Mutating an antibody Fv against a DUF2442 domain-containing protein

The target was a DUF2442 domain-containing protein from Gammaproteobacteria: MTSLNSTNFNMSIDVKFAQAFELEIWVKTNAGHRIIQLNSRDEHTAACTDDAPYIECGLDAALHDEEWHTLSGNLAAFVSAISGLTLQKVQSIIVRGNGRVDNITLSP

The starting Fv was: VH: QVQLTESGPGLVAPSQSLSITCTVSGFSVTGYSTHWVRQPPGKGLEWLVVIRSRGRKNYNSALKSRLSISKDNSKSQVFLKMNSLQTDDTAMYYCARGFTLDYWGQGTTLTVSS VL: DIELTQSPATLSVTPGDSVSLSCRASQSVYYLFHWYQQKSHESPRLLIKYISELESGIPSRFSGSGSGTDFTLSINSVETEDFGMYFCQQGGEHTATFGGGTKLEIK

Modelled complex:
């Protein structure tokens, strides 16, 4: 795990995977740590669940179609909408699976 | 008030299966994970399995082939099953709430003996 | 799998002493690391979560510290109610592992 300790909350990442993958974003909130887990398994789940320390969400399985895709969003808005919590820091980003990633950014 | 209570058979013969139930109150099994942890007499704690609020499951890798976990959200119950019991499965079995294990049941003793 | 090694296995002290209990991981562990107390004939009790966060209702004489592979539970001025077993736990890789425990006993 590489420590980012960023207060820039707009995330973007390019991914290319042939099989299911998981994006983990480790964060600090006003109610403690959370690990945001976005998973592209063939079981689609649009809704998210906050089960501390995990915020578990599904991604579209079409994202592991061996093409490049951009995943982006405001992490503070995401955390607030799901848990009612205030995001304080992005600590690390971890990608699990066998594939490629590029253009990982955290911006204001 | 958060409460977890384990119930099980007490005594089981070798090669049989264990089935134990964790009944919870004061919280929802759809909002918190539930974990099973065991403790052989005079020994330490061994984590067994979790069922997460959305149903995702993770297992102690050494025991995965013998374990299953399920839950009934409407009854506030979590079920542990362990197959092919041996005498070294004799232990206190606990259920516990959340990934911090912040609330524990009183435990239920399983003895595996002829 | 991550292994947790607690030392010492037994620690004999007099009430009023200050002590430190060690937990060493076989590989780096992040903040998913917790400490539990278990008194005789009782269920375990969460003491410290996320390395250093004191659980509600736990006396301030308990503290946790560490990073990477080395973690410490400290008890400042041990009280008679503190004797019992202490376990560390890590929650990496979506599972959990406990250390073997340290017995804190009266000298």
């Amino acid at each position: 795990m590489t420590s980012l300790n960023s207060t820039n909350f707009n995330m973007s990442i390019d991914v290319k995977f042939a099989q299911a993958f998981e994006l983990e974003i480790w964060v600090k909130t006003n109610a403690g740590h959370r690990i945001i887990q976005l998973n592209s398994r063939d079981e689609h789940t649009a809704a998210c669940t906050d089960d501390a320390p995990y915020i578990e969400c599904g991604l579209d399985a079409a994202l592991h179609d061996e093409e490049w895709h951009t995943l982006s969003g405001n992490l503070a808005a995401f955390v607030s909408a799901i848990s009612g919590l205030t995001l304080q820091k992005v600590q690390s980003i971890i990608v699990r699976g066998n594939g490629r990633v590029d253009n990982i950014t955290l911006s204001p | 008030q958060v409460q977890l209570t384990e119930s099980g058979p007490g005594l089981v013969a070798p090669s049989q299966s264990l089935s134990i139930t964790c009944t919870v109150s004061g919280f929802s099994v759809t909002g918190y994970s539930t974990h099973w942890v065991r403790q052989p007499p005079g020994k330490g704690l061994e984590w067994l399995v979790v069922i997460r609020s959305r149903g995702r499951k993770n297992y102690n890798s050494a025991l995965k082939s013998r374990l299953s976990i399920s839950k009934d959200n409407s009854k506030s119950q979590v079920f542990l099953k362990m197959n092919s019991l041996q005498t070294d499965d004799t232990a206190m079995y606990y259920c516990a709430r959340g990934f911090t294990l912040d609330y524990w049941g009183q435990g239920t003793t399983l003895t595996v003996s002829s | 799998d991550i292994e947790l090694t607690q030392s010492p296995a037994t620690l004999s002290v007099t009430p009023g002493d200050s002590v430190s209990l060690s937990c060493r991981a076989s590989q780096s562990v992040y903040y998913l690391f917790h400490w539990y107390q278990q008194k005789s004939h009782e269920s375990p009790r969460l003491l410290i979560k996320y390395i250093s966060e004191l659980e509600s209702g736990i006396p301030s004489r308990f503290s946790g510290s560490g990073s990477g592979t080395d973690f410490t539970l400290s008890i400042n001025s041990v009280e008679t109610e503190d004797f019992g077993m202490y376990f560390c736990q890590q929650g990496g890789e979506h599972t959990a592992t406990f250390g073997g425990g340290t017995k804190l006993e009266i000298k």

Every structure and binding outcome here was computed, not measured. Numbering is sequential along each chain. Binder residues carry VH or VL, and unprefixed residues belong to the target.

The site lay mostly on strands. VH faced an acidic stretch, including E22, D51 and E56, with the arginines of CDR-H2. VL covered a more hydrophobic surface around W26, H33 and I35, and the chains met over P53 and Y54. The starting design served as the first lead.

The first mutant was VH R52W + VH R56G + VL Y31F. The arginines had formed salt bridges with E56 and E22, respectively, and the tyrosine had rested against W26 and H33. Predicted binding was severely impaired. No reliable pose emerged, so lost charge pairing is only a plausible explanation.

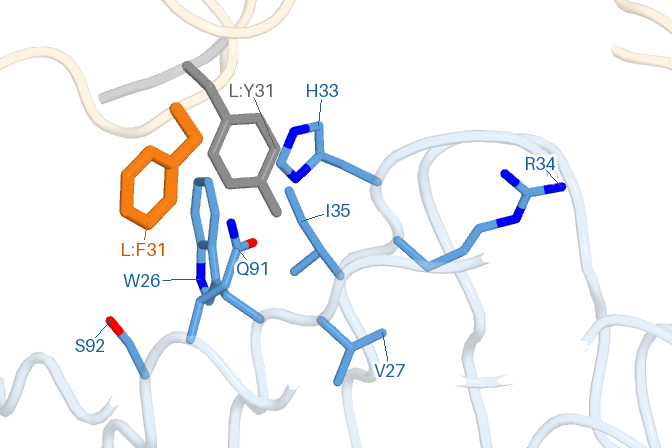
VL Y31F near target W26, H33 and I35, with the old side chain gray, the new one orange and target residues blue. Here and below, any dashes link polar atoms that lie close in one sampled model; the text goes by what most predictions agree on, which may be fewer bonds.

Next came VH R52E + VH R54L + VL Y31W. Besides changing the partners of E56 and W26, this replaced an arginine hydrogen-bonded to T49 and the A47 backbone. It rendered the Fv a weaker binder in the prediction. The tryptophan extended onto R34 and I35, but the leucine merely leaned on T49, and the glutamate sat near D51 and E56, where repulsion probably contributed.

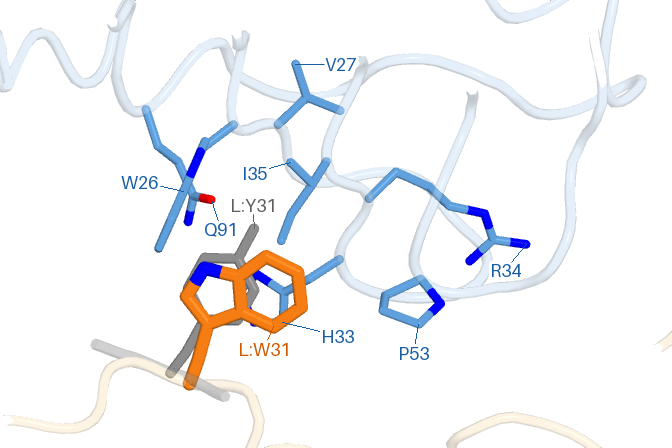
VL Y31W beside target W26, H33, R34 and I35.

VH S33K + VH R52V + VH R54N changed the same two arginines and a serine whose backbone bonded to D51. The computed call was greatly weakened binding relative to the current lead. The Fv could not be placed with confidence, although removing arginines from an acidic surface was again a reasonable suspect.

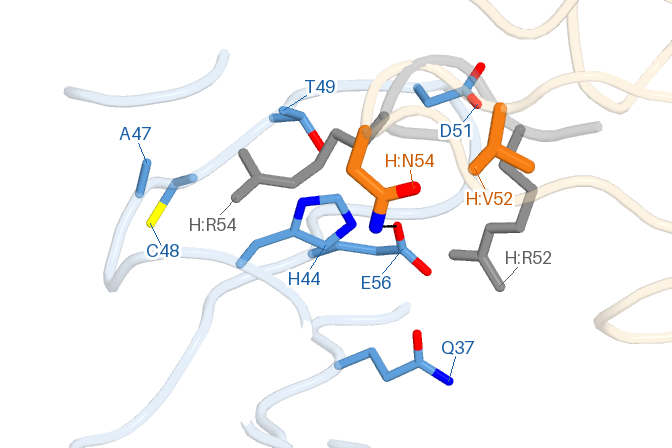
VH R52V + VH R54N among target Q37, T49, D51 and E56.

In VH R54K + VL Y50H + VL E53Q, the arginine had held A47 and T49, the tyrosine had covered H33 and P53, and the glutamate had grazed H33. Modelled binding strength seemed lower than for the current lead. The pose was uncertain; perhaps lysine kept the charge without reproducing the guanidinium's hydrogen bonds.

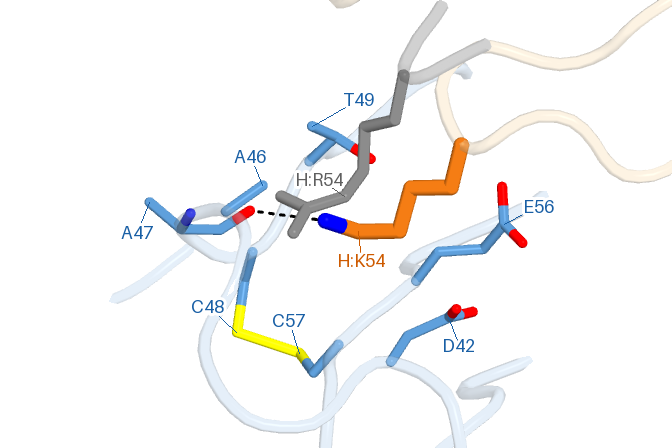
VH R54K near target D42, A47, T49 and E56.

VH Y32R + VH F99W + VL H94Y altered a tyrosine brushing D51, a phenylalanine on P53 and Y54, and a histidine bonded to E24 and Q37. Predicted binding was improved, and this became the current lead. The arginine still only brushed D51, the tryptophan stayed on P53 and Y54, and VL Y94 bonded to E24 while lying against Q37 and Y54. Larger rings may have filled the interface better, but no single mutation could take the credit.

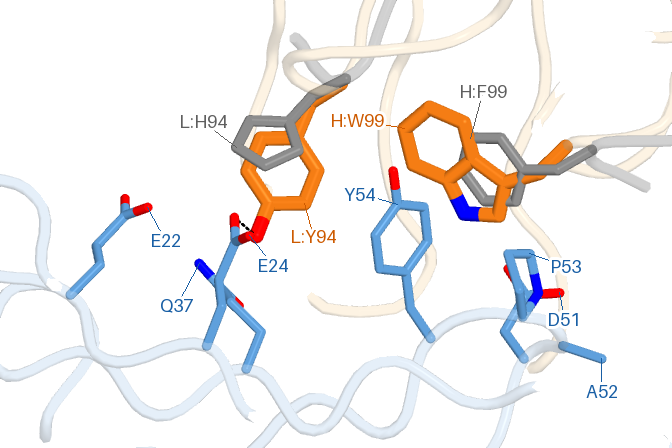
VH F99W + VL H94Y with target E24, Q37, P53 and Y54.

VH S33N was then tried alone, at the serine whose backbone bonded to D51. It left the Fv with lower predicted affinity. The asparagine kept that bond and added a side-chain bond to D51, and VL Y94 gained one to Q37, so the contacts did not explain the loss.

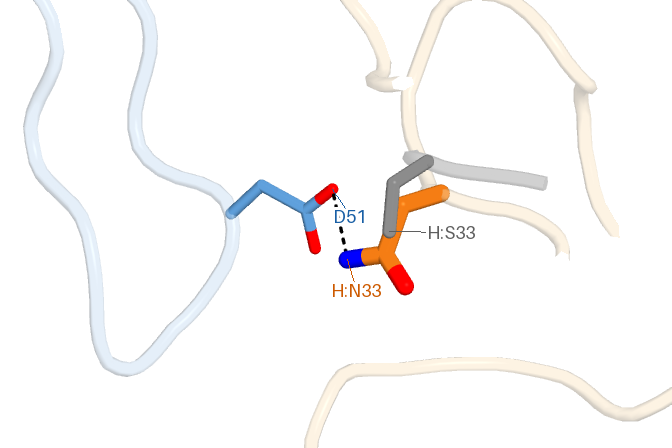
VH S33N next to target D51.

VH W99L replaced the ring lying on P53 and Y54. Here the prediction called for much weaker binding than the current lead's. No dependable pose was found, but this isolated change suggested that the patch needs a broad aromatic face, which leucine cannot offer.

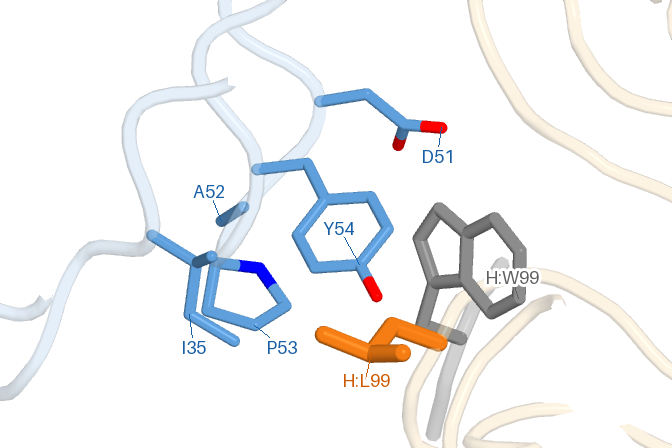
VH W99L by target P53 and Y54.

In VH T30S + VH R56K + VL L32Y, the threonine had skimmed T49, the arginine had paired with E22 while close to R41 and D42, and the leucine had nestled against I35 and P53. Predicted binding strength appeared far below the current lead's. The lysine lost the salt bridge yet stayed near R41. VL Y32 kept the leucine's partners, but VL Y31 came off W26. Uncompensated repulsion and crowding in CDR-L1 were both possible causes.

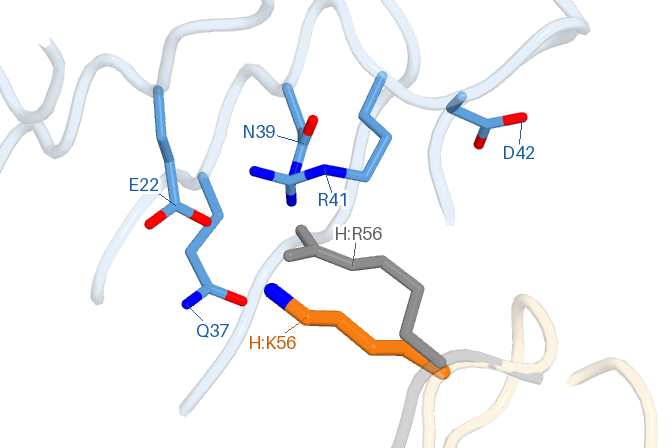
VH R56K near target E22, R41 and D42.

VH R52D + VH R56T + VL Y31M revisited the arginines paired with E56 and E22 and the tyrosine on W26 and H33. Computed binding was heavily impaired. Methionine retained the tyrosine's contacts, the threonine found no steady partner, and the aspartate lay close to E56. Turning a salt bridge into a like-charge pair probably hurt.

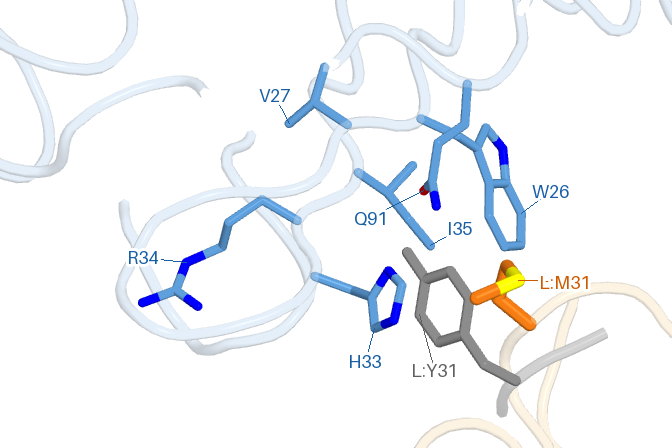
VL Y31M beside target W26 and H33.

VH G31K + VH R56L + VL A96L changed a glycine at the edge of D50 and D51, the arginine between E22 and R41, and an alanine with no steady contact. These mutations made the Fv a stronger predicted binder and were carried forward. VH L56 lightly touched N39 and R41, VH K31 stayed peripheral, and VL L96 remained unengaged. VL Y94 gained a bond to E22 and VH R54 one to the H44 backbone, while VL E93 lost its salt bridge with R96. Relieving repulsion from R41 while E22 found another partner may have helped, though the mutations were not separated.

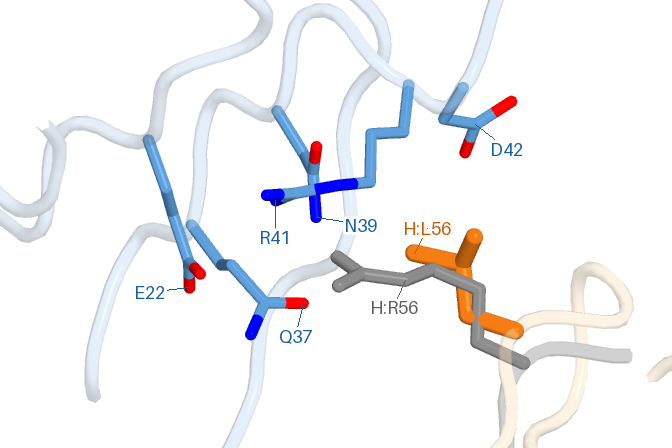
VH R56L near target E22, N39 and R41.

VL G92F put a ring where glycine had made no lasting contact. The computed verdict was improved binding, making this the current lead. The phenylalanine settled against W26 and I94, its backbone bonded to R96, and VL L32 also reached W26. Elsewhere, VH R52 switched from E56 to E22, and VL Y94 lost its packing with Q37 and Y54. Burying more hydrophobic surface was the likely benefit.

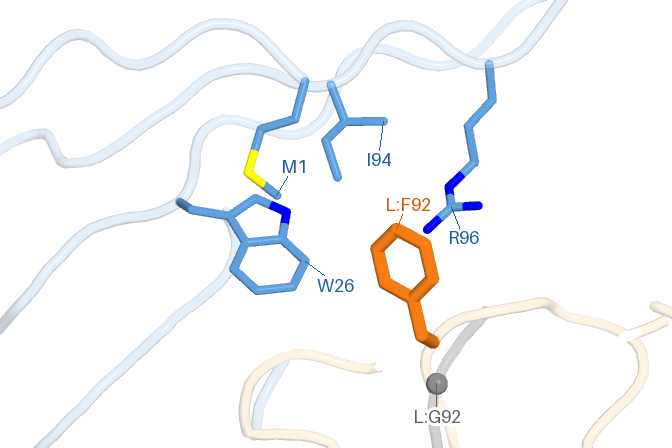
VL G92F with target M1, W26, I94 and R96.

VH R52N removed the arginine now paired with E22 and close to R41. Predicted binding strength seemed about level with the current lead, which was retained. The asparagine lay against E56, and VH R54 and VH K57 gained backbone-mediated bonds, while VL Y94 lost those to E24 and Q37. Gains and losses may have cancelled, so the charge appeared dispensable in this background.

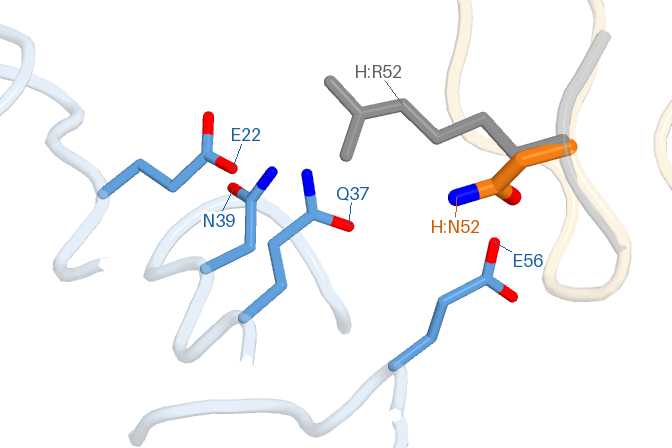
VH R52N among target E22, Q37, N39 and E56.

In VH S53H + VH R54L + VH K57R, the serine had bonded to D51, the arginine had engaged D42, A47 and T49, and the lysine had lacked a steady partner. Binding was predicted to be impaired. Histidine bonded to E56 instead of D51, leucine touched E56 and C57 with a backbone bond to R41, and VH R57 stayed free. These contacts probably could not replace the polar network of VH R54.

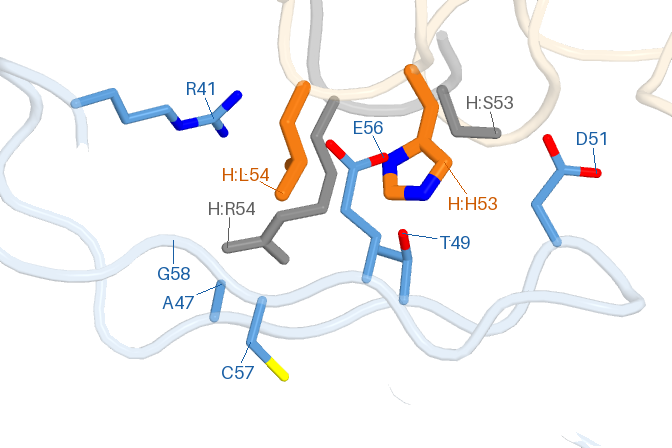
VH S53H + VH R54L near target R41, T49, D51, E56 and C57.

VL Y94F took the hydroxyl from a tyrosine bonded to E22, E24 and Q37. It left predicted affinity neither clearly higher nor lower, and the current lead stood. The phenylalanine lost those bonds but lay against Y54 and R96. Perhaps the bonds had barely repaid the cost of desolvation.

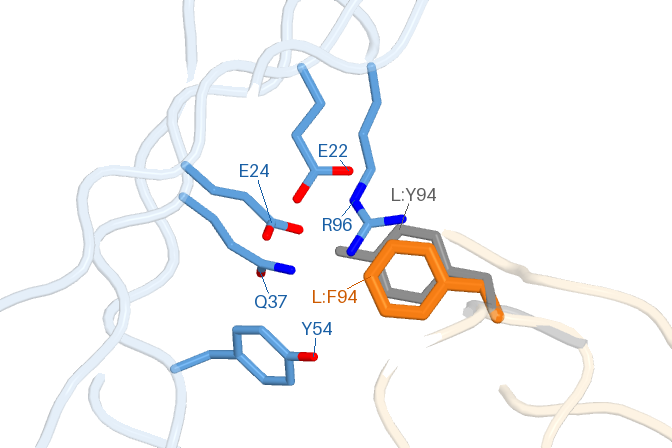
VL Y94F with target E22, E24, Q37, Y54 and R96.

VH S53N changed only the serine hydrogen-bonded to D51 in CDR-H2. The modelled call was weakened binding relative to the current lead. The asparagine bonded to T49 instead, and VH R52 and VH R54 gained interactions with E56. A small side chain reaching D51 apparently suited this position better.

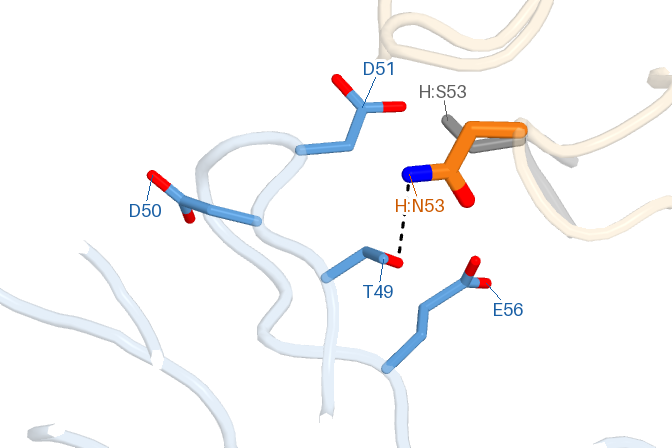
VH S53N beside target T49, D51 and E56.

VH L56H + VL Y31I + VL F92Y replaced the leucine on N39 and R41 and two rings touching W26. Expected binding strength was lower than for the current lead. Histidine bonded to D42, but isoleucine lost W26, VL Y92 lost I94 and the bond to R96, and VH R54 lost its bond to T49. Poorer packing around W26 and I94 plausibly contributed.

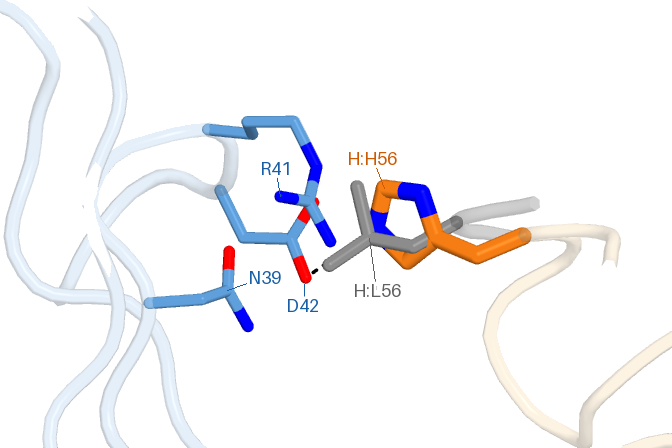
VH L56H near target N39, R41 and D42.

The best design, predicted to bind far better than the start, carried VH G31K + VH Y32R + VH R56L + VH F99W + VL G92F + VL H94Y + VL A96L and had a confidently modelled interface.

Its sequence was: VH: QVQLTESGPGLVAPSQSLSITCTVSGFSVTKRSTHWVRQPPGKGLEWLVVIRSRGLKNYNSALKSRLSISKDNSKSQVFLKMNSLQTDDTAMYYCARGWTLDYWGQGTTLTVSS VL: DIELTQSPATLSVTPGDSVSLSCRASQSVYYLFHWYQQKSHESPRLLIKYISELESGIPSRFSGSGSGTDFTLSINSVETEDFGMYFCQQGFEYTLTFGGGTKLEIK

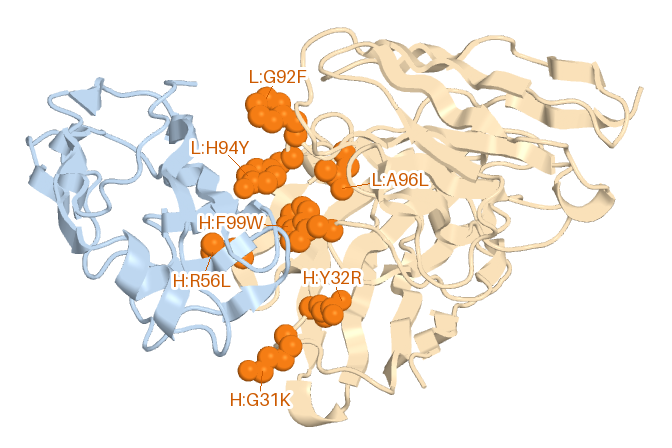
The final complex, with the target pale blue, the binder pale orange and side chains differing from the start as orange spheres.

The predictions favored aromatic cover of the target's hydrophobic patches, most clearly VH W99 on P53 and Y54 and VL F92 on W26 and I94. VL Y30, VL Y31 and VL L32 completed the packing around W26, and either tyrosine or phenylalanine served at VL 94.

On the acidic side, they favored serines at VH 33 and VH 53 against D51. Combined mutants also pointed to arginine at VH 54, reaching D42, A47 and T49, and leucine at VH 56 beside R41. VH 52 accepted arginine or, in the final background, asparagine. The predictions argued against leucine at VH 99 and asparagine in place of either serine and, less directly, against acids at VH 52, replacing VH R54 or thinning the packing on W26.